The starting design is a 116-residue nanobody modeled against the tRNA-binding domain of the phenylalanine–tRNA ligase beta subunit from Bifidobacterium longum. All structures and binding effects here are computed, and none has been tested experimentally.

Target: SQVTGPIVVGYVVDATPEPQKNGKTINWCHVDCGDEWNETDEDGNKVPRGIICGAPNMKAGEKVVVTLPGAVLPGDFKIEPRKTYGHISNGMCASERELGLGDNHNGIILLRQYGFSEAEYE

Starting design: QVQLVESGGGLVQPRGSLRLSCAASGFTFSNYDMSWYRQAPGKEREMVSTIYPTGFTTNYSDSVKGRFTISRDNAKNTVYLHMNSLKPEDTAVYYCNADGEEDSPWGQGTQVTVSS

Folding the sequences together gives this model.
Amino acid sequence: SQVTGPIVVGYVVDATPEPQKNGKTINWCHVDCGDEWNETDEDGNKVPRGIICGAPNMKAGEKVVVTLPGAVLPGDFKIEPRKTYGHISNGMCASERELGLGDNHNGIILLRQYGFSEAEYE
Amino acid sequence: QVQLVESGGGLVQPRGSLRLSCAASGFTFSNYDMSWYRQAPGKEREMVSTIYPTGFTTNYSDSVKGRFTISRDNAKNTVYLHMNSLKPEDTAVYYCNADGEEDSPWGQGTQVTVSS
Repeated sequence: SQVTGPIVVGYVVDATPEPQKNGKTINWCHVDCGDEWNETDEDGNKVPRGIICGAPNMKAGEKVVVTLPGAVLPGDFKIEPRKTYGHISNGMCASERELGLGDNHNGIILLRQYGFSEAEYE
Repeated sequence: QVQLVESGGGLVQPRGSLRLSCAASGFTFSNYDMSWYRQAPGKEREMVSTIYPTGFTTNYSDSVKGRFTISRDNAKNTVYLHMNSLKPEDTAVYYCNADGEEDSPWGQGTQVTVSS
């Protein structure tokens, strides 16, 4: 399968846990995807993207693979902004399985587990 | 209007299998995590399994890992729960829900009864 559209490395600036009534905890995250892909606030400033992530391995300070609105994942799954858990999530942190890269069930991709440092992800 | 209709429950012997279905309408199904929940008499409703929008990422409660499999078909707006190796403690009303959809009501559920 092909993966198309904007997929970038992002830095998780913060991840705020939000416990849900069903016993799950999801993270409301702000992910810095660089000036080209960050959101623009009311004043025109580039700010990290708001992204909901339910993966158990999500953690502030990690570098992750972000699929941005307009990306298409295997199975013709189009990424778009979505209102969920009381927020508008403007992207998705991807797992290996979602990108067709492997059968890893340990959550989203963290670039640290592949030996990259924070400075190398450009 | 958001609607969720569960089906597929029944009376089954221990170590048996059942396949539950949940037909969804009234929202953009492919945007939401879908979860199965269950509620036994006198107990609070508990999460059983979650499947993320792509269908590739799943999570299971410890009590059902290795026995239950969740899946979804985004083209049919349907989520499934395949239950194997059923035990009497799995007896409950099973519900599906769109996690994070503020207007998602609970359906009537589907009863699963595992004889002792």

Numbering is sequential along each chain, without an antibody scheme. The binder's CDR1 loop meets target Arg82, Lys83 and Tyr85, while CDR2 covers Gly54, Phe77, Met92, Arg97 and Glu98. CDR3 reaches target Lys24 and Tyr85, and framework Tyr37 hydrogen-bonds to target Asn22. Each mutant makes one change in the best binder so far, called the parent.

## Tyr52Leu

Problem: In CDR2, Tyr52 rests against target Gly54 and hydrogen-bonds to its backbone. Is Tyr52Leu an upgrade?

Solution: No, more of a predicted sidegrade, so the parent stays. Leucine makes no steady contact, suggesting that the tyrosine's contacts add little.

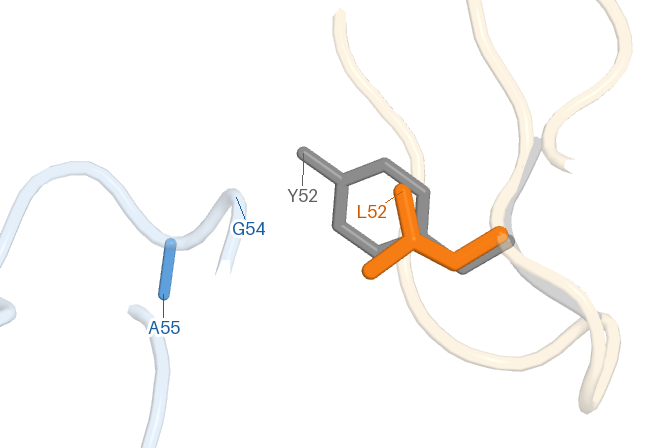
Tyr52Leu near target Gly54 and Ala55, with the old side chain gray, the new one orange and target residues blue. These views use one predicted model apiece and draw its polar contacts as dashes; only those that persist from model to model count as bonds in the text.

## Thr54Ile

Problem: Thr54 in CDR2 nestles against target Phe77, Met92 and Glu98, hydrogen-bonding to the glutamate. Is Thr54Ile worth pursuing for binding?

Solution: No, it is predicted to bind worse, and its placement becomes uncertain. Isoleucine adds bulk and removes the hydroxyl, either of which could matter.

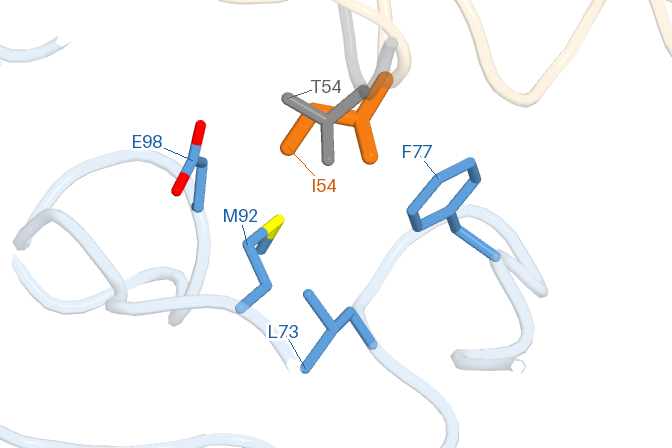
Thr54Ile among target Leu73, Phe77, Met92 and Glu98.

## Gly100Glu

Problem: Gly100 in CDR3 shares a backbone-to-backbone hydrogen bond with target Tyr85. Which direction does binding move with Gly100Glu?

Solution: Sharply downward in the prediction, with no reliable bound arrangement. A side chain may obstruct the close approach of the backbones.

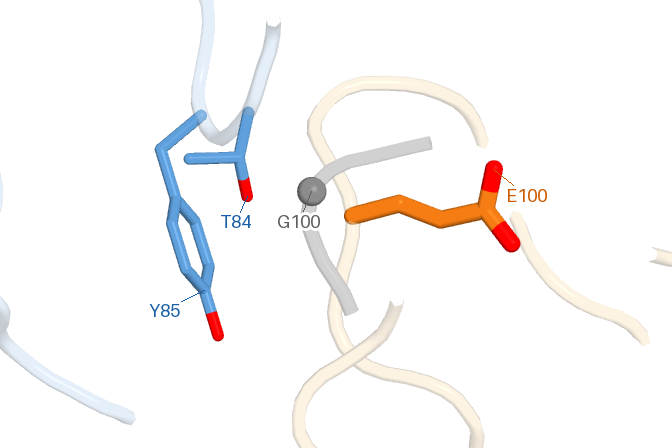
Gly100Glu beside target Thr84 and Tyr85.

## Asp33Tyr

Problem: Asp33 in CDR1 touches and hydrogen-bonds to target Tyr85. Does Asp33Tyr weaken or strengthen binding?

Solution: It greatly weakens predicted binding, leaving the complex poorly defined. The ring may crowd the site, and losing a negative charge near target Lys24 may also hurt.

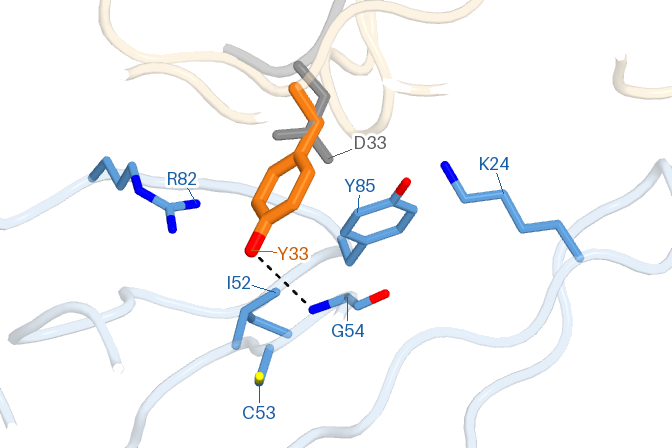
Asp33Tyr with target Lys24, Gly54, Arg82 and Tyr85.

## Asp99Asn

Problem: Asp99 in CDR3 lies against target Lys24 and Tyr85, forming a salt bridge with the lysine. Is Asp99Asn an upgrade?

Solution: No, a predicted downgrade, without a trustworthy placement. Asparagine is similar in shape but neutral, which points to the charge as important.

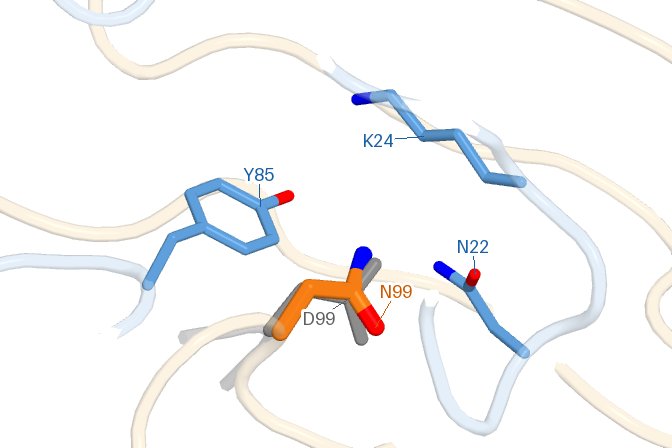
Asp99Asn near target Asn22, Lys24 and Tyr85.

## Asp33Val

Problem: Valine offers a compact hydrocarbon where Asp33 hydrogen-bonds to target Tyr85. Is Asp33Val worth pursuing?

Solution: No, it is expected to bind far worse, and its contacts are unresolved. Since small valine and large tyrosine both suffer, lost polar chemistry seems a better explanation than bulk alone.

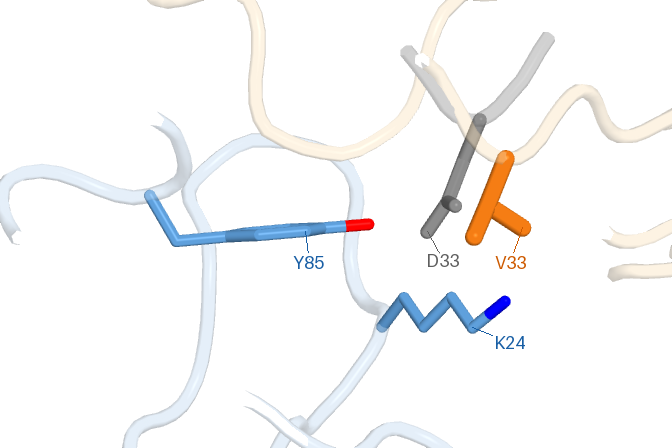
Asp33Val beside target Lys24 and Tyr85.

## Phe56Lys

Problem: Phe56 in CDR2 leans on target Arg97 and Glu98, with a backbone hydrogen bond to the arginine. Which way does binding move with Phe56Lys?

Solution: Downward, by prediction, and no convincing complex emerges. Lysine probably cannot replace the ring's broad packing surface.

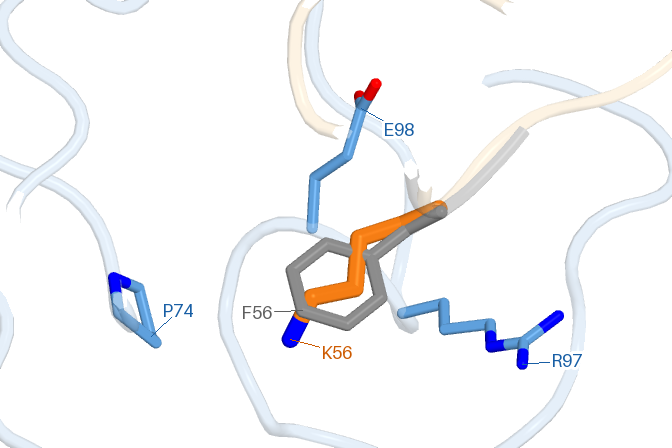
Phe56Lys with target Pro74, Arg97 and Glu98.

## Gly100Pro

Problem: Proline restricts the backbone through which Gly100 bonds to target Tyr85. Does Gly100Pro weaken or strengthen binding?

Solution: It weakens modeled binding and leaves the binder's position in doubt. Together with the glutamate mutant, this suggests a need for glycine's small size or flexibility.

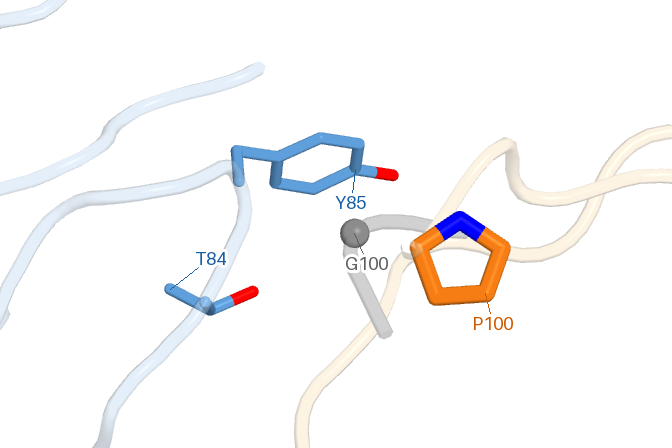
Gly100Pro near target Thr84 and Tyr85.

## Asn31Tyr

Problem: Asn31 in CDR1 sits against target Arg82 and makes a backbone hydrogen bond to it. Is Asn31Tyr an upgrade?

Solution: Yes, a predicted upgrade, and it becomes the parent. Tyrosine keeps those contacts and also touches and hydrogen-bonds to target Glu80, so its longer reach likely helps. Elsewhere, binder Met47 now meets target Lys24.

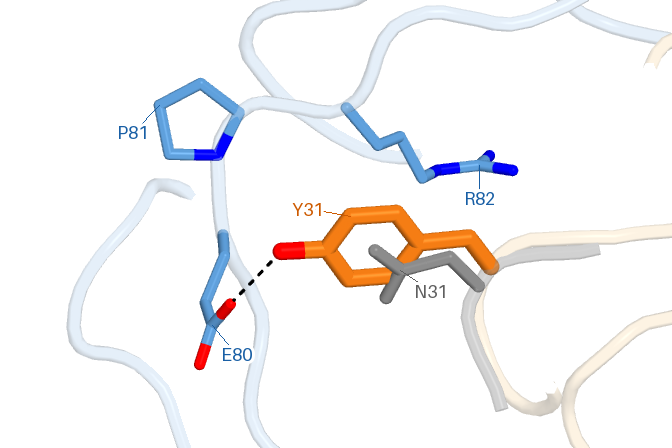
Asn31Tyr alongside target Glu80, Pro81 and Arg82.

## Phe56Leu

Problem: In the new parent, Phe56 still covers target Arg97 and Glu98. Is Phe56Leu worth pursuing for binding?

Solution: No, it is predicted to bind worse. Leucine touches both residues, but binder Met47 loses contact with target Lys24. As with lysine, an aliphatic chain may fit less well than a flat ring.

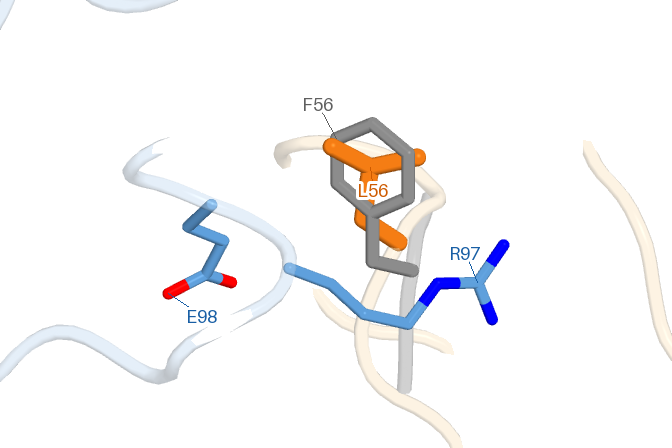
Phe56Leu beside target Arg97 and Glu98.

## Thr54Ser

Problem: Thr54 hydrogen-bonds to target Glu98 while touching Phe77 and Met92. Which direction does binding move with Thr54Ser?

Solution: Steeply downward in the model, with no dependable placement. Serine keeps the hydroxyl but lacks the methyl group. Alongside the isoleucine result, this suggests that threonine's particular shape and polarity suit the site.

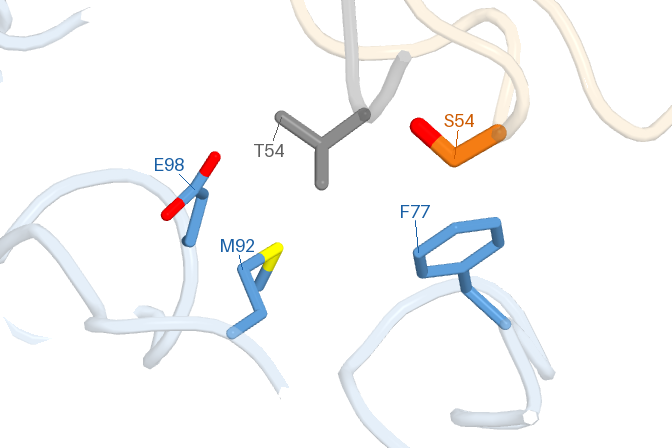
Thr54Ser among target Phe77, Met92 and Glu98.

## Asp33Glu

Problem: In this parent, Asp33 forms a salt bridge with target Lys24 besides its Tyr85 contacts. Does Asp33Glu weaken or strengthen binding?

Solution: It weakens predicted binding. Glutamate retains these interactions, and binder Ser35 and Thr50 gain hydrogen bonds to target Lys24, so the contacts do not explain the loss. The extra length may strain the fit.

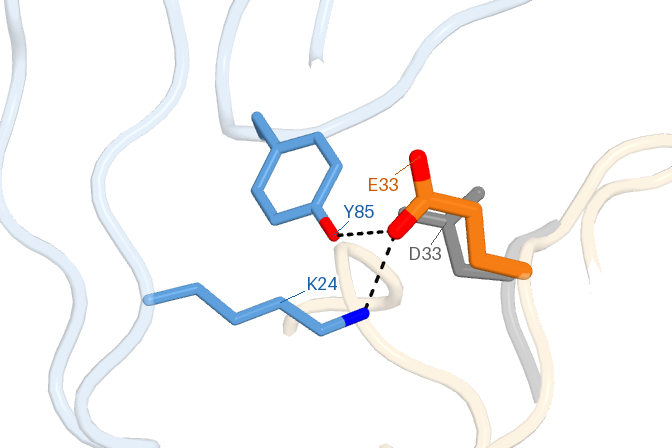
Asp33Glu with target Lys24 and Tyr85.

## Thr57Glu

Problem: Thr57 in CDR2 only grazes target Glu98 in the parent. Is Thr57Glu an upgrade?

Solution: Yes, a computed upgrade, carried forward with Tyr31. Glutamate hydrogen-bonds to target Ser95 and lies against Ser95 and Glu98, while binder Phe56 gains contact with target Pro74. The added reach apparently outweighs any repulsion between the acids.

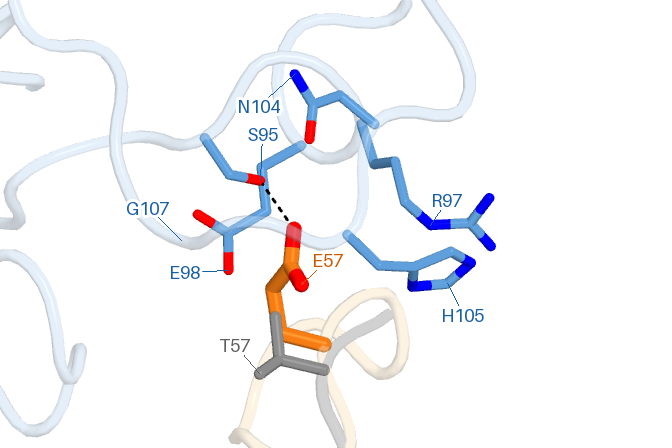
Thr57Glu near target Ser95, Arg97 and Glu98.

## Asp99Ala

Problem: Asp99 now hydrogen-bonds to target Asn22, pairs with Lys24 and touches Tyr85. Is Asp99Ala worth pursuing?

Solution: No, it is expected to bind far worse, and its bound geometry is unclear. Alanine loses the charge, as asparagine does, and also loses side-chain hydrogen bonding, which plausibly adds to the cost.

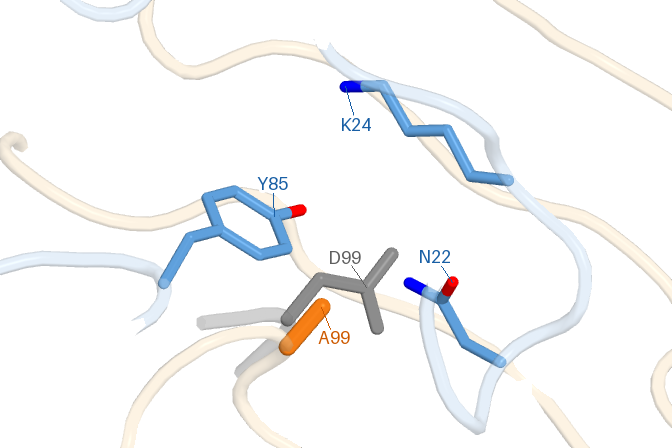
Asp99Ala beside target Asn22, Lys24 and Tyr85.

## Asp33Leu

Problem: Asp33 still links target Lys24 and Tyr85. Which way does binding move with Asp33Leu?

Solution: Far downward, by prediction, with no settled arrangement. Leucine branches like aspartate but cannot make its salt bridge or hydrogen bond, again implicating the carboxylate.

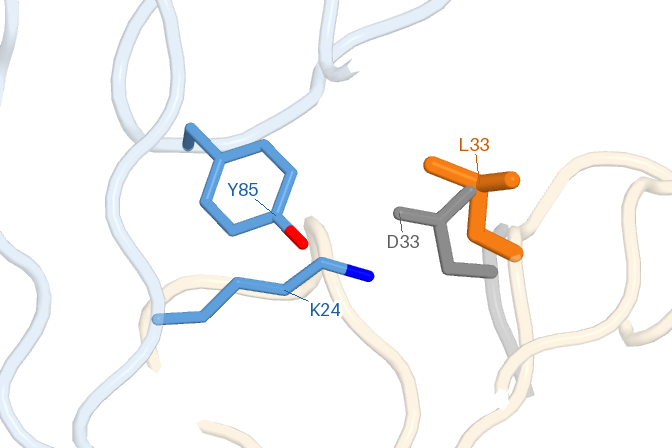
Asp33Leu near target Lys24 and Tyr85.

## Ser35Glu

Problem: Ser35 in CDR1 just brushes target Lys24. Does Ser35Glu weaken or strengthen binding?

Solution: It greatly weakens modeled binding, despite a salt bridge to target Lys24 and a hydrogen bond to Asn22. Binder Asp99 gains a hydrogen bond to target Tyr85, but binder Asp33 loses its packing there. Another acid may crowd or repel the aspartates already around the lysine.

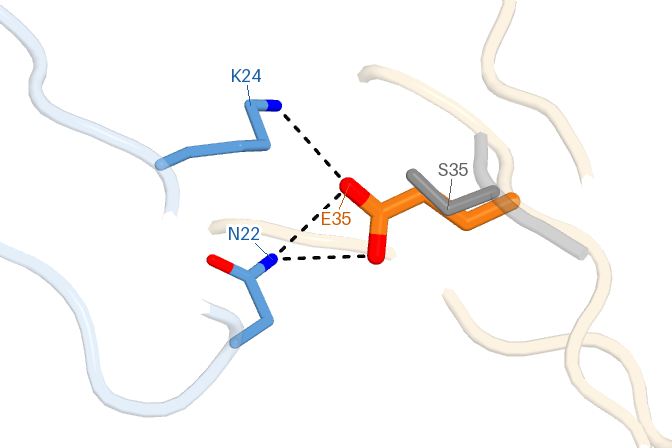
Ser35Glu with target Asn22 and Lys24.

## Tyr32His

Problem: Tyr32 in CDR1 hydrogen-bonds to the backbone of target Lys83 and rests on Thr84. Is Tyr32His an upgrade?

Solution: Yes, a predicted upgrade, and it is kept. Histidine stays against target Thr84 and hydrogen-bonds to it instead of Lys83, while binder Tyr31 regains packing against target Glu80. The smaller ring may let the loop sit more snugly.

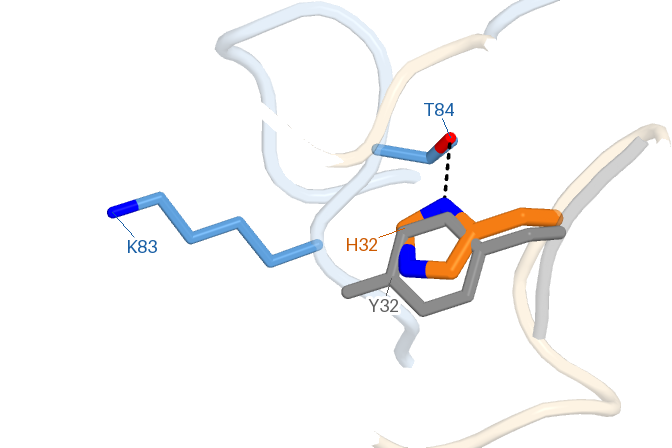
Tyr32His beside target Lys83 and Thr84.

## What the target wants

The best design combines Asn31Tyr, Tyr32His and Thr57Glu. It is predicted to bind far better than the start, with a confidently modeled interface.

Final design: QVQLVESGGGLVQPRGSLRLSCAASGFTFSYHDMSWYRQAPGKEREMVSTIYPTGFETNYSDSVKGRFTISRDNAKNTVYLHMNSLKPEDTAVYYCNADGEEDSPWGQGTQVTVSS

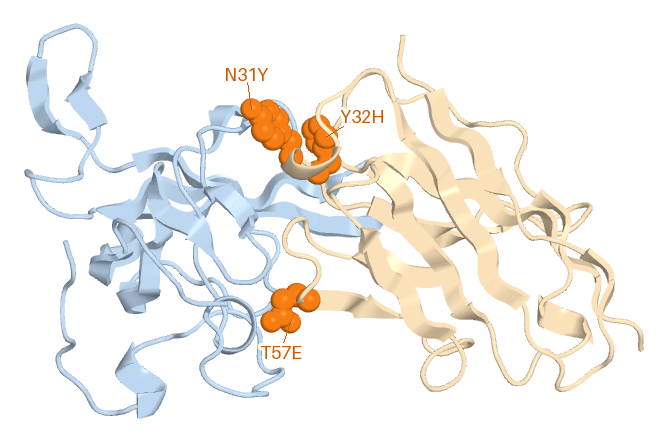
The whole final complex, with the target pale blue, the binder pale orange and the changed side chains as orange spheres.

The predictions favor short acids at binder positions 33 and 99, facing target Lys24 and Tyr85, and glycine at 100 for the backbone bond. In CDR2 they favor threonine at 54, where target Phe77 and Met92 meet Glu98, and phenylalanine at 56 over target Arg97. Position 52 tolerates leucine without benefit.

Around this core, the modeled gains come from side chains that find new hydrogen-bond partners: Tyr31 with target Glu80, His32 with target Thr84, and Glu57 with target Ser95. The predictions argue against neutralizing either aspartate, lengthening Asp33, replacing Thr54 or Gly100, removing the ring at 56, or adding another acid at 35, even when the change brings extra contacts.